Reading the surface of ComFB with a minibinder

The patch of competence protein ComFB, from Bacillota, that this minibinder covered was built mostly from strands and the loops beside them. It mixed acidic side chains with nonpolar and aromatic ones, and the 94-residue binder met it with its first two helices. Every structure and binding outcome here came from computation rather than experiment.

Target sequence: MELSKSLFIEVLNLDIRRTKSYYEQISNHDLCDCTYCQNYVREIKATYPEIAEYLFSLGIDIEKPFETMPLEPDETGYIEYISAQYIVCGEPDDFVKTVIGSVNVDVAGAHPSTQINEAHFVIEIYPVRLKWVM

Starting binder: NEALRAVIDTKIDQLYLLMNKIEDADSEHERERYYRMFRTVYHKFLEAVTEAGEEELIEEIKEEFKDSDVEFEPGDVRLRPGGGRRKKKFKRRR

Predicted structure:
Amino acid sequence: MELSKSLFIEVLNLDIRRTKSYYEQISNHDLCDCTYCQNYVREIKATYPEIAEYLFSLGIDIEKPFETMPLEPDETGYIEYISAQYIVCGEPDDFVKTVIGSVNVDVAGAHPSTQINEAHFVIEIYPVRLKWVM
Amino acid sequence: NEALRAVIDTKIDQLYLLMNKIEDADSEHERERYYRMFRTVYHKFLEAVTEAGEEELIEEIKEEFKDSDVEFEPGDVRLRPGGGRRKKKFKRRR
């Protein structure tokens, strides 16, 4: 399978290797263990495999979000996460909003302070609806 | 646009839900977390109303929450310092 010129340009603006390394250094004890975060990790990849695949192509581990914004489980047994946010190493300049199925992937307009000194930005996926399995 | 109106309605319902969670929060940590969620929804609400040409709804939201823990600024919000106020309940009227 050959890379398109568009994919090549995207790689030049993103540091995919540093992004992969960033996520590989995150251990289980660094992850939030509240029930909302546990539910997210359990259900996200199976529910949104195309999103997981897209994020993986950027070096991102979908099971290691920087931030999630959960509402409450509803009577139908589902929960909406207003968004989930991910660190990406590199520069955001040419990042283009993408829609995959019903989910938007875009540079986050607002997010908590990161503690990362190297070039990085935050993206978000939204909205995310998952079964509530907790 | 019907789809945009549905998005706006959903965001408004979420703003009310989150405001009540801010007002009812048991700790400053919890209060700040619900505020960040409120701020995120507010920005998505602003996007939707601007795209739909429904910007008058912005002033309606500001009026509904004027006595809340959240202060409204041009294009943004901030959380008032905690403590000291009567808890309020906000209910959307339709």
């Amino acid at each position: 399978m050959e890379l398109s010129k568009s994919l090549f340009i995207e790689v030049l603006n993103l540091d995919i290797r540093r992004t992969k390394s960033y996520y590989e250094q995150i251990s289980n004890h660094d992850l939030c263990d509240c029930t909302y975060c546990q539910n997210y990790v359990r259900e996200i990849k199976a529910t949104y495999p195309e999103i997981a695949e897209y994020l993986f192509s950027l070096g991102i581990d979908i099971e290691k979000p920087f931030e999630t914004m959960p509402l409450e489980p509803d009577e139908t047994g589902y929960i909406e996460y207003i968004s989930a946010q991910y660190i990406v190493c590199g520069e955001p300049d040419d990042f283009v909003k993408t829609v995959i199925g019903s989910v938007n992937v875009d540079v986050a307009g607002a997010h908590p302070s990161t503690q990362i000194n190297e070039a990085h930005f935050v993206i978000e996926i939204y909205p995310v609806r998952l079964k509530w399995v907790m | 646009n019907e789809a945009l109106r549905a998005v706006i309605d959903t965001k408004i319902d979420q703003l009310y839900l989150l405001m009540n969670k801010i007002e009812d929060a048991d700790s400053e940590h919890e209060r700040e977390r619900y505020y960040r969620m409120f701020r995120t929804v507010y920005h998505k609400f602003l996007e939707a109303v601007t795209e739909a040409g429904e910007e008058e709804l912005i002033e309606e939201i500001k009026e509904e929450f004027k006595d809340s823990d959240v202060e409204f600024e041009p294009g943004d919000v901030r959380l008032r310092p905690g403590g000291g106020r009567r808890k309020k309940k906000f209910k959307r009227r339709r």

At the start, helix 2 of the binder did most of the touching, reaching the target's E67, M69, I82, E124 and Y126 on the strands and A110 in a loop. Helix 1 met the target's L71 and E80. Each candidate below carried one substitution in the binder and was compared with the current lead, the best design up to that point.

1. The first candidate carried K44R, in helix 2, where the lysine had formed a salt bridge with the target's E124 and rested against its Y126. The prediction flagged a large gain in affinity, and this candidate became the current lead. Arginine kept both contacts and added a hydrogen bond to the target's backbone at I82. Its broad, flat guanidinium group can donate hydrogen bonds in several directions, which probably let it serve the acid and the backbone together.

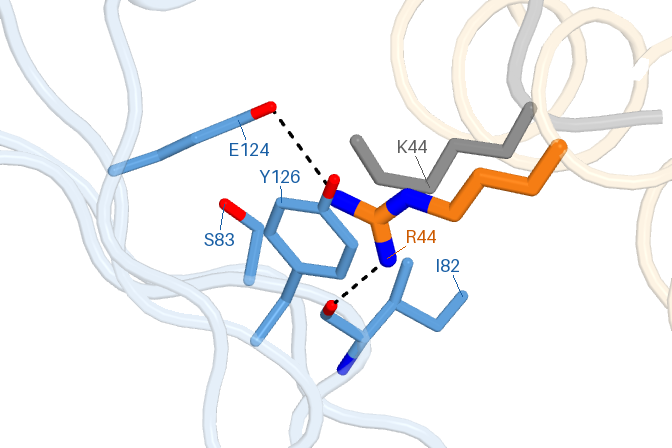
K44R, with the old side chain in gray, the new one in orange and the target's I82, S83, E124 and Y126 in blue. The close-ups each come from a single predicted structure, whose polar contacts are dashed; only those that persist from model to model count as bonds in the text.

2. M37A shortened a helix 2 methionine that had lain against the target's M69 and I82. This variant was predicted to associate less readily than the current lead and was set aside. Alanine still touched M69 but fell short of I82. Elsewhere, the binder's R33 lost its salt bridge to the target's E67, though some new contacts appeared. Reduced nonpolar coverage was a likely part of the cost.

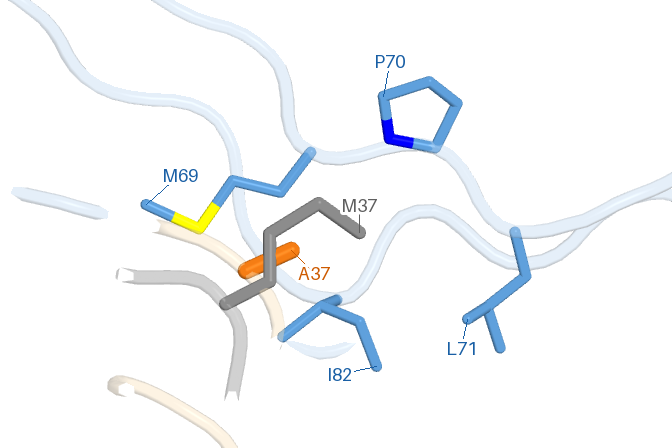
M37A beside the target's M69, P70, L71 and I82.

3. R33T replaced a helix 2 arginine that had made a salt bridge with the target's E67 and a hydrogen bond to its backbone at T68. Under this substitution, modelled binding was essentially unaffected, and the current lead stayed. Threonine made no lasting contact with the target. The arginine's bonds may have been worth little overall, as often happens when water competes for the same polar groups.

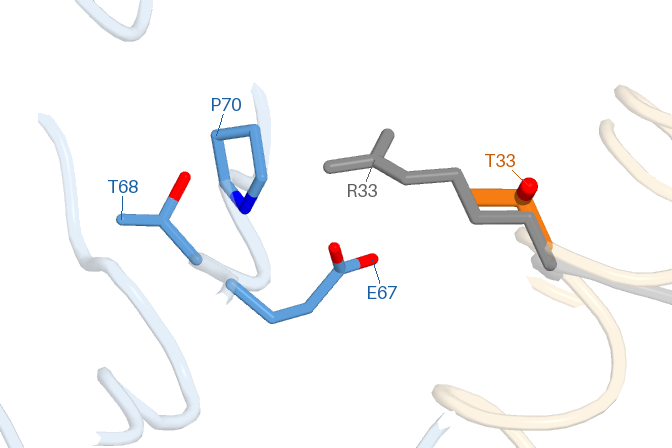
R33T with the target's E67, T68 and P70.

4. R85K exchanged one basic residue for another in a binder loop that had no stable contact with the target. With it applied, computed binding stayed about flat, so it was not kept. The lysine was just as unengaged, which fitted the result. The binder's L18 gained a contact with the target's L71, to no evident benefit.

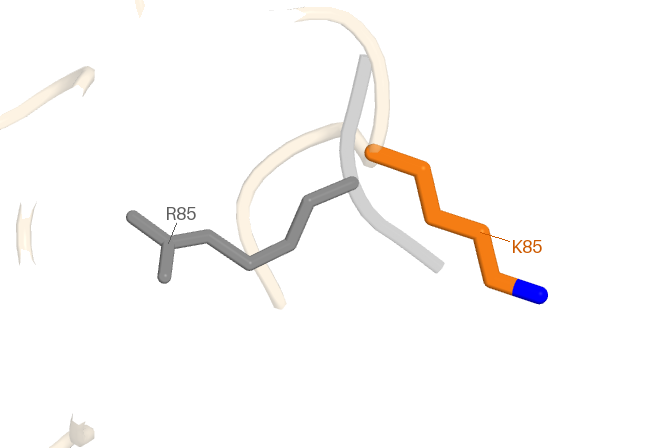
R85K, with no target residue near enough to be drawn.

5. R33P put proline in place of the helix 2 arginine that had bonded to the target's E67 and T68. The prediction flagged no real change in affinity, and the current lead stood. Proline held no steady contact with the target. It also tends to disrupt helices, so its tolerance here, alongside that of threonine, suggested that this design asked little of position 33.

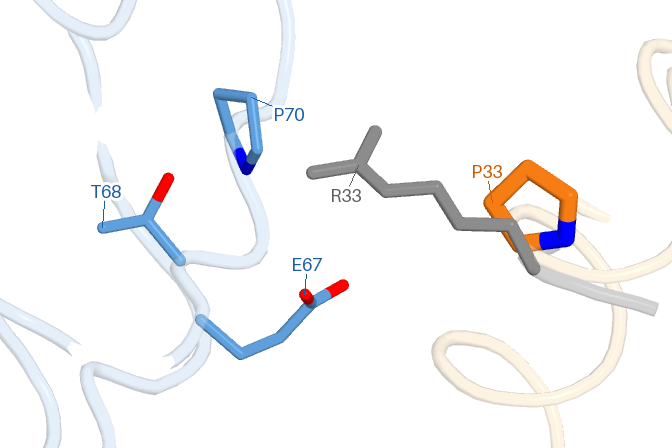
R33P with the target's E67, T68 and P70.

6. R44E reversed the charge of the arginine that had engaged the target's I82 backbone, E124 and Y126. The variant was expected to associate less readily than the current lead and was dropped. Of those contacts, glutamate retained only Y126. Other pairings changed too: the binder's K11 gained a salt bridge to the target's E80, while the binder's K21 lost one to the target's E72. Losing the arginine's polar bonds was the likeliest cause, since glutamate could replace neither.

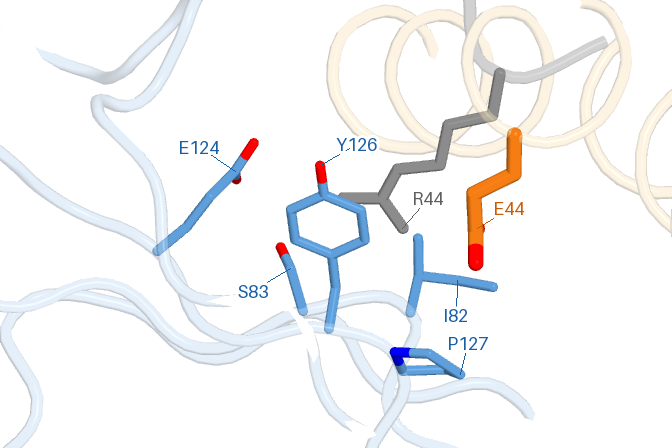
R44E among the target's I82, S83, E124, Y126 and P127.

7. R44N placed a short, neutral amide where the same arginine had reached the target's I82, E124 and Y126. Under R44N, predicted binding was far worse, and arginine stayed. Asparagine touched Y126 but made neither the salt bridge nor the backbone hydrogen bond, suggesting that contact with the ring alone was not enough. The contacts did not explain why the penalty exceeded that for glutamate.

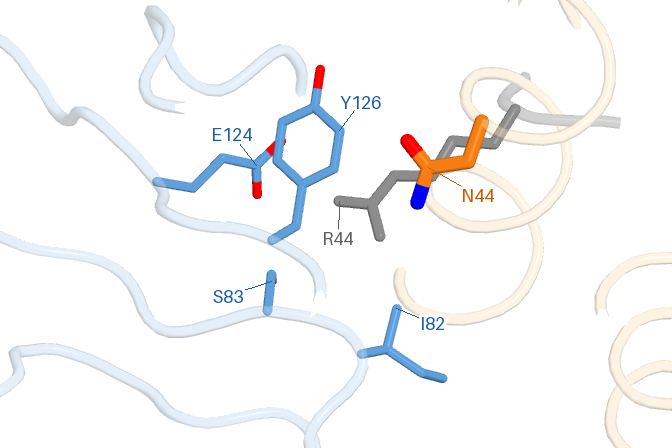
R44N with the target's I82, S83, E124 and Y126.

8. T40Y put a large aromatic residue in place of a helix 2 threonine that had sat against the target's M69. When it was applied, computed binding fell steeply, and the candidate was discarded. Tyrosine kept M69 and also touched and hydrogen-bonded to the target's E124, but the binder's R44 lost its bond to the target's I82 backbone. The ring may have crowded the arginine out of its preferred position, a cost that added contacts here and elsewhere did not repay.

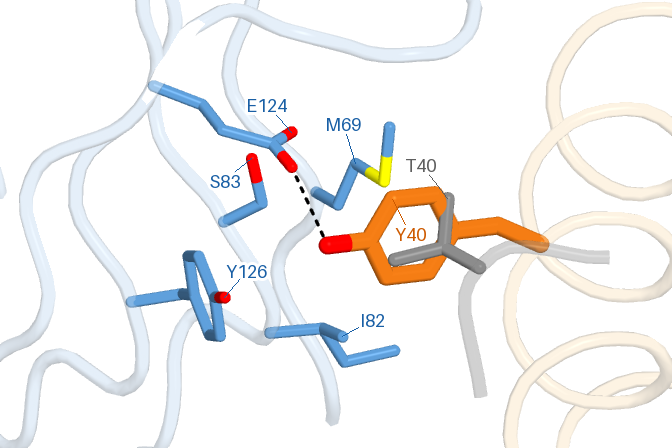
T40Y among the target's M69, I82, S83, E124 and Y126.

9. R44A cut back to a methyl group the side chain that had met the target's I82, E124 and Y126. The prediction flagged a large loss of affinity, so the current lead was unchanged. Alanine had no persistent contact with the target, and the binder's T40 moved from the target's M69 to its I82. The loss again pointed to a need for arginine's reach and bonding pattern.

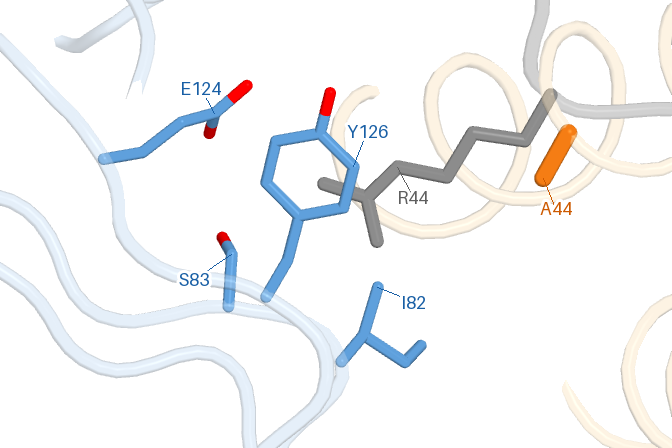
R44A with the target's I82, S83, E124 and Y126.

10. Q14L made a helix 1 position nonpolar where glutamine had leaned on the target's L71. This variant was modelled as associating about as readily as the current lead and was not adopted. Leucine touched the same L71, while the binder's K21 lost its salt bridge to the target's E72. Either the greasier pairing added little, or the two changes offset each other.

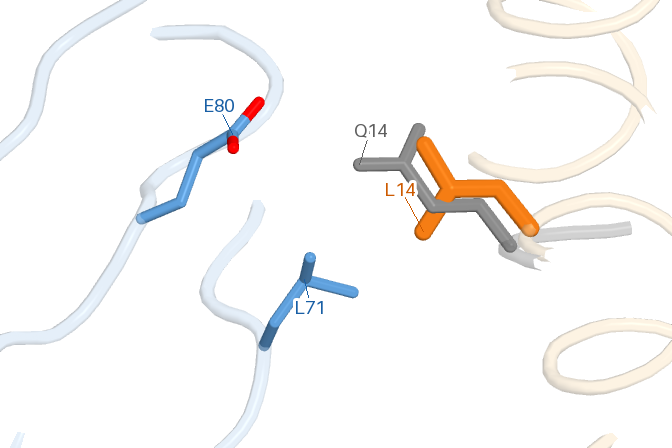
Q14L near the target's L71 and E80.

11. K62A removed a helix 3 lysine that had not engaged the target. Under K62A, expected binding was much the same, and the current lead remained. Alanine did not engage the target either, which probably explained the indifference. A new contact between the binder's T40 and the target's I82 brought no clear advantage.

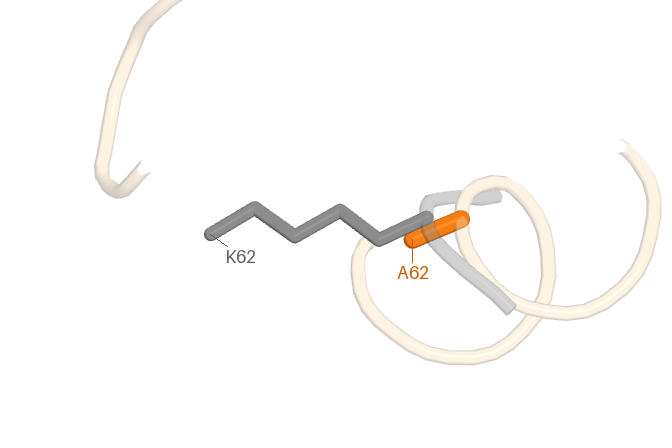
K62A, with no target residue close enough to appear.

12. R39G stripped the side chain from a helix 2 arginine that had only grazed the target's loop at G109 and A110. With glycine in place, predicted binding held roughly level, and the substitution was left behind. Glycine made no regular contact with the target. Such a light touch had apparently contributed little in this pose.

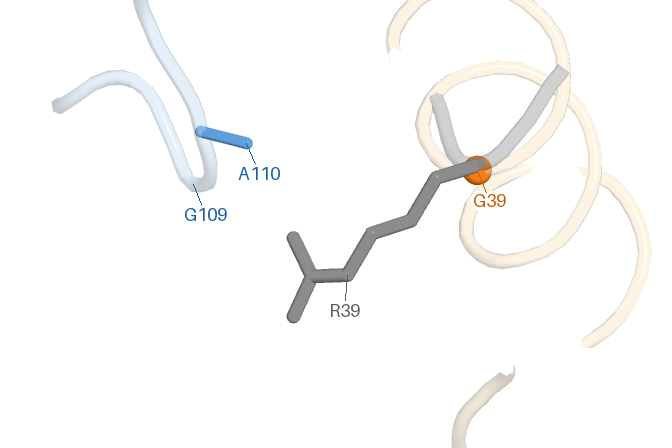
R39G next to the target's G109 and A110.

13. K11F brought an aromatic ring to helix 1, where lysine had just brushed the target's E80. The prediction flagged a gain in affinity, and this candidate, which also carried K44R, became the current lead. Phenylalanine settled against the target's Y126, and the binder shifted on the surface. Its R33 left the target's E67 and T68 for the P70 backbone and E72, its Y34 gained a hydrogen bond to that same E72, and its Q14 let go of the target's L71. Contact between aromatic rings plausibly helped, though its share could not be separated from that of the new pose.

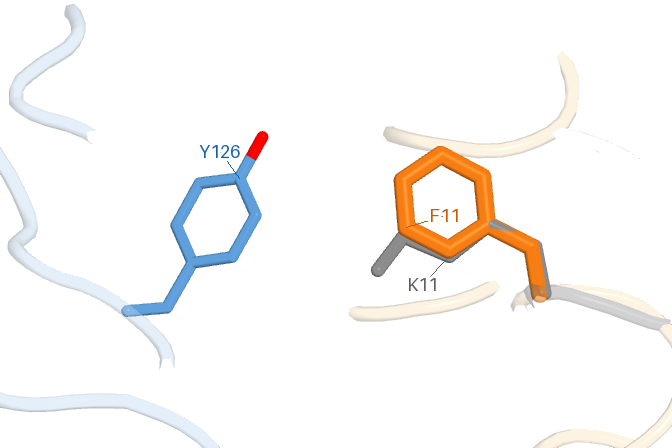
K11F with the target's Y126, the old binder laid onto the new pose.

14. R44I introduced a branched, nonpolar side chain where arginine had still held the target's I82 backbone, E124 and Y126. The variant was predicted to associate far less readily than the current lead and was rejected. The binder could not be placed reliably on the target, so no new contacts could be read. Isoleucine's side chain cannot form the arginine's polar bonds, a likely reason that fitted the other replacements here.

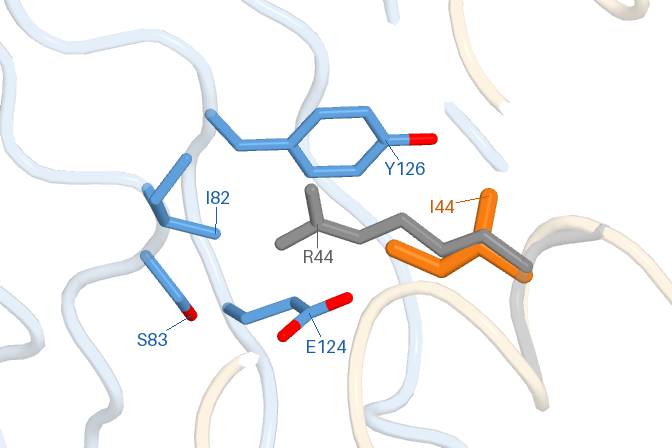
R44I laid onto the earlier design's pose, with the target's I82, S83, E124 and Y126.

15. E47D shortened a helix 2 glutamate that had sat near another negative charge, the target's D106. Under E47D, computed binding hardly differed, and glutamate was retained. Aspartate had no sustained contact with the target. Separating the like charges gave no clear benefit, so their repulsion was probably mild.

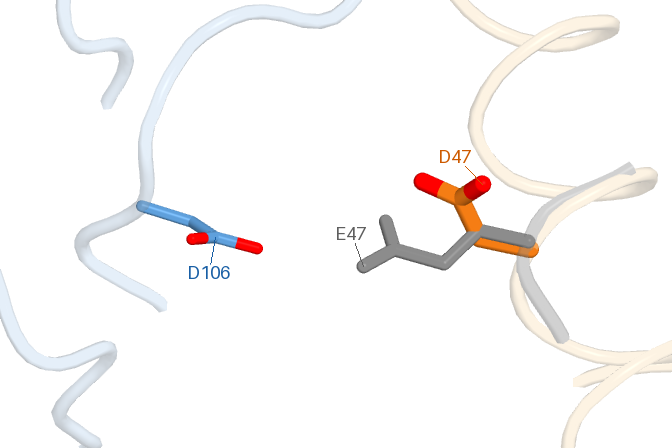
E47D near the target's D106.

16. R39I replaced the helix 2 arginine that, in the current lead, had rested on the target's A110. When it was applied, predicted binding went down, and the current lead was kept. Isoleucine only skimmed A110. The binder's F11 lost the target's Y126, its R33 lost its bonds to the target's P70 and E72, and its Q14 returned to the target's L71 and E80. Since glycine had been tolerated here before K11F, the cost may have come from unsettling the newer arrangement rather than from any general need for arginine.

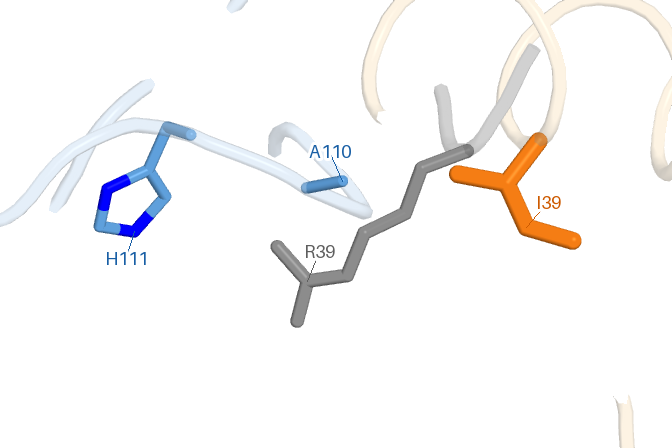
R39I beside the target's A110 and H111.

The best design overall was candidate 13, combining K44R and K11F. It was predicted to bind far better than the starting design, and its interface was modelled with confidence.

Final binder: NEALRAVIDTFIDQLYLLMNKIEDADSEHERERYYRMFRTVYHRFLEAVTEAGEEELIEEIKEEFKDSDVEFEPGDVRLRPGGGRRKKKFKRRR

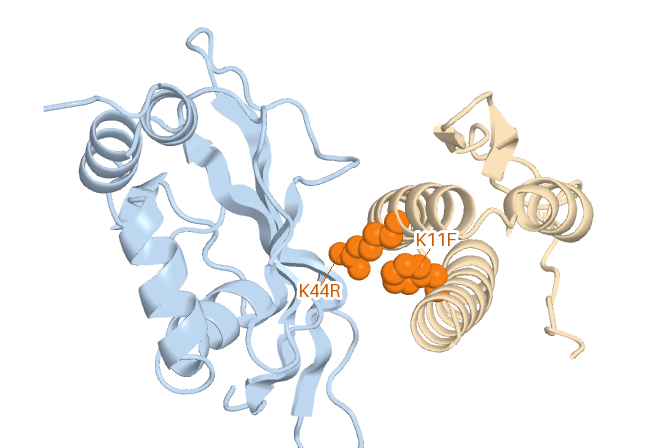
The whole final complex, with the target in pale blue, the binder in pale orange and the side chains changed by K11F and K44R as orange spheres.

Above all, the predictions for this target favored arginine at binder position 44, where it joined the target's E124, Y126 and I82 backbone. Lysine, glutamate, asparagine, alanine and isoleucine all fared worse. They also favored an aromatic ring at binder position 11 against the target's Y126, along with a long nonpolar side chain at 37 and a compact one at 40, both over the target's M69.

Binder positions 14, 33, 47, 62 and 85 tolerated the substitutions tried, although all but 47 were varied only before the pose shifted. The changes to avoid, by these predictions, were replacing R44, trimming M37 to alanine, putting a bulky ring at 40 and, with F11 present, placing isoleucine at 39.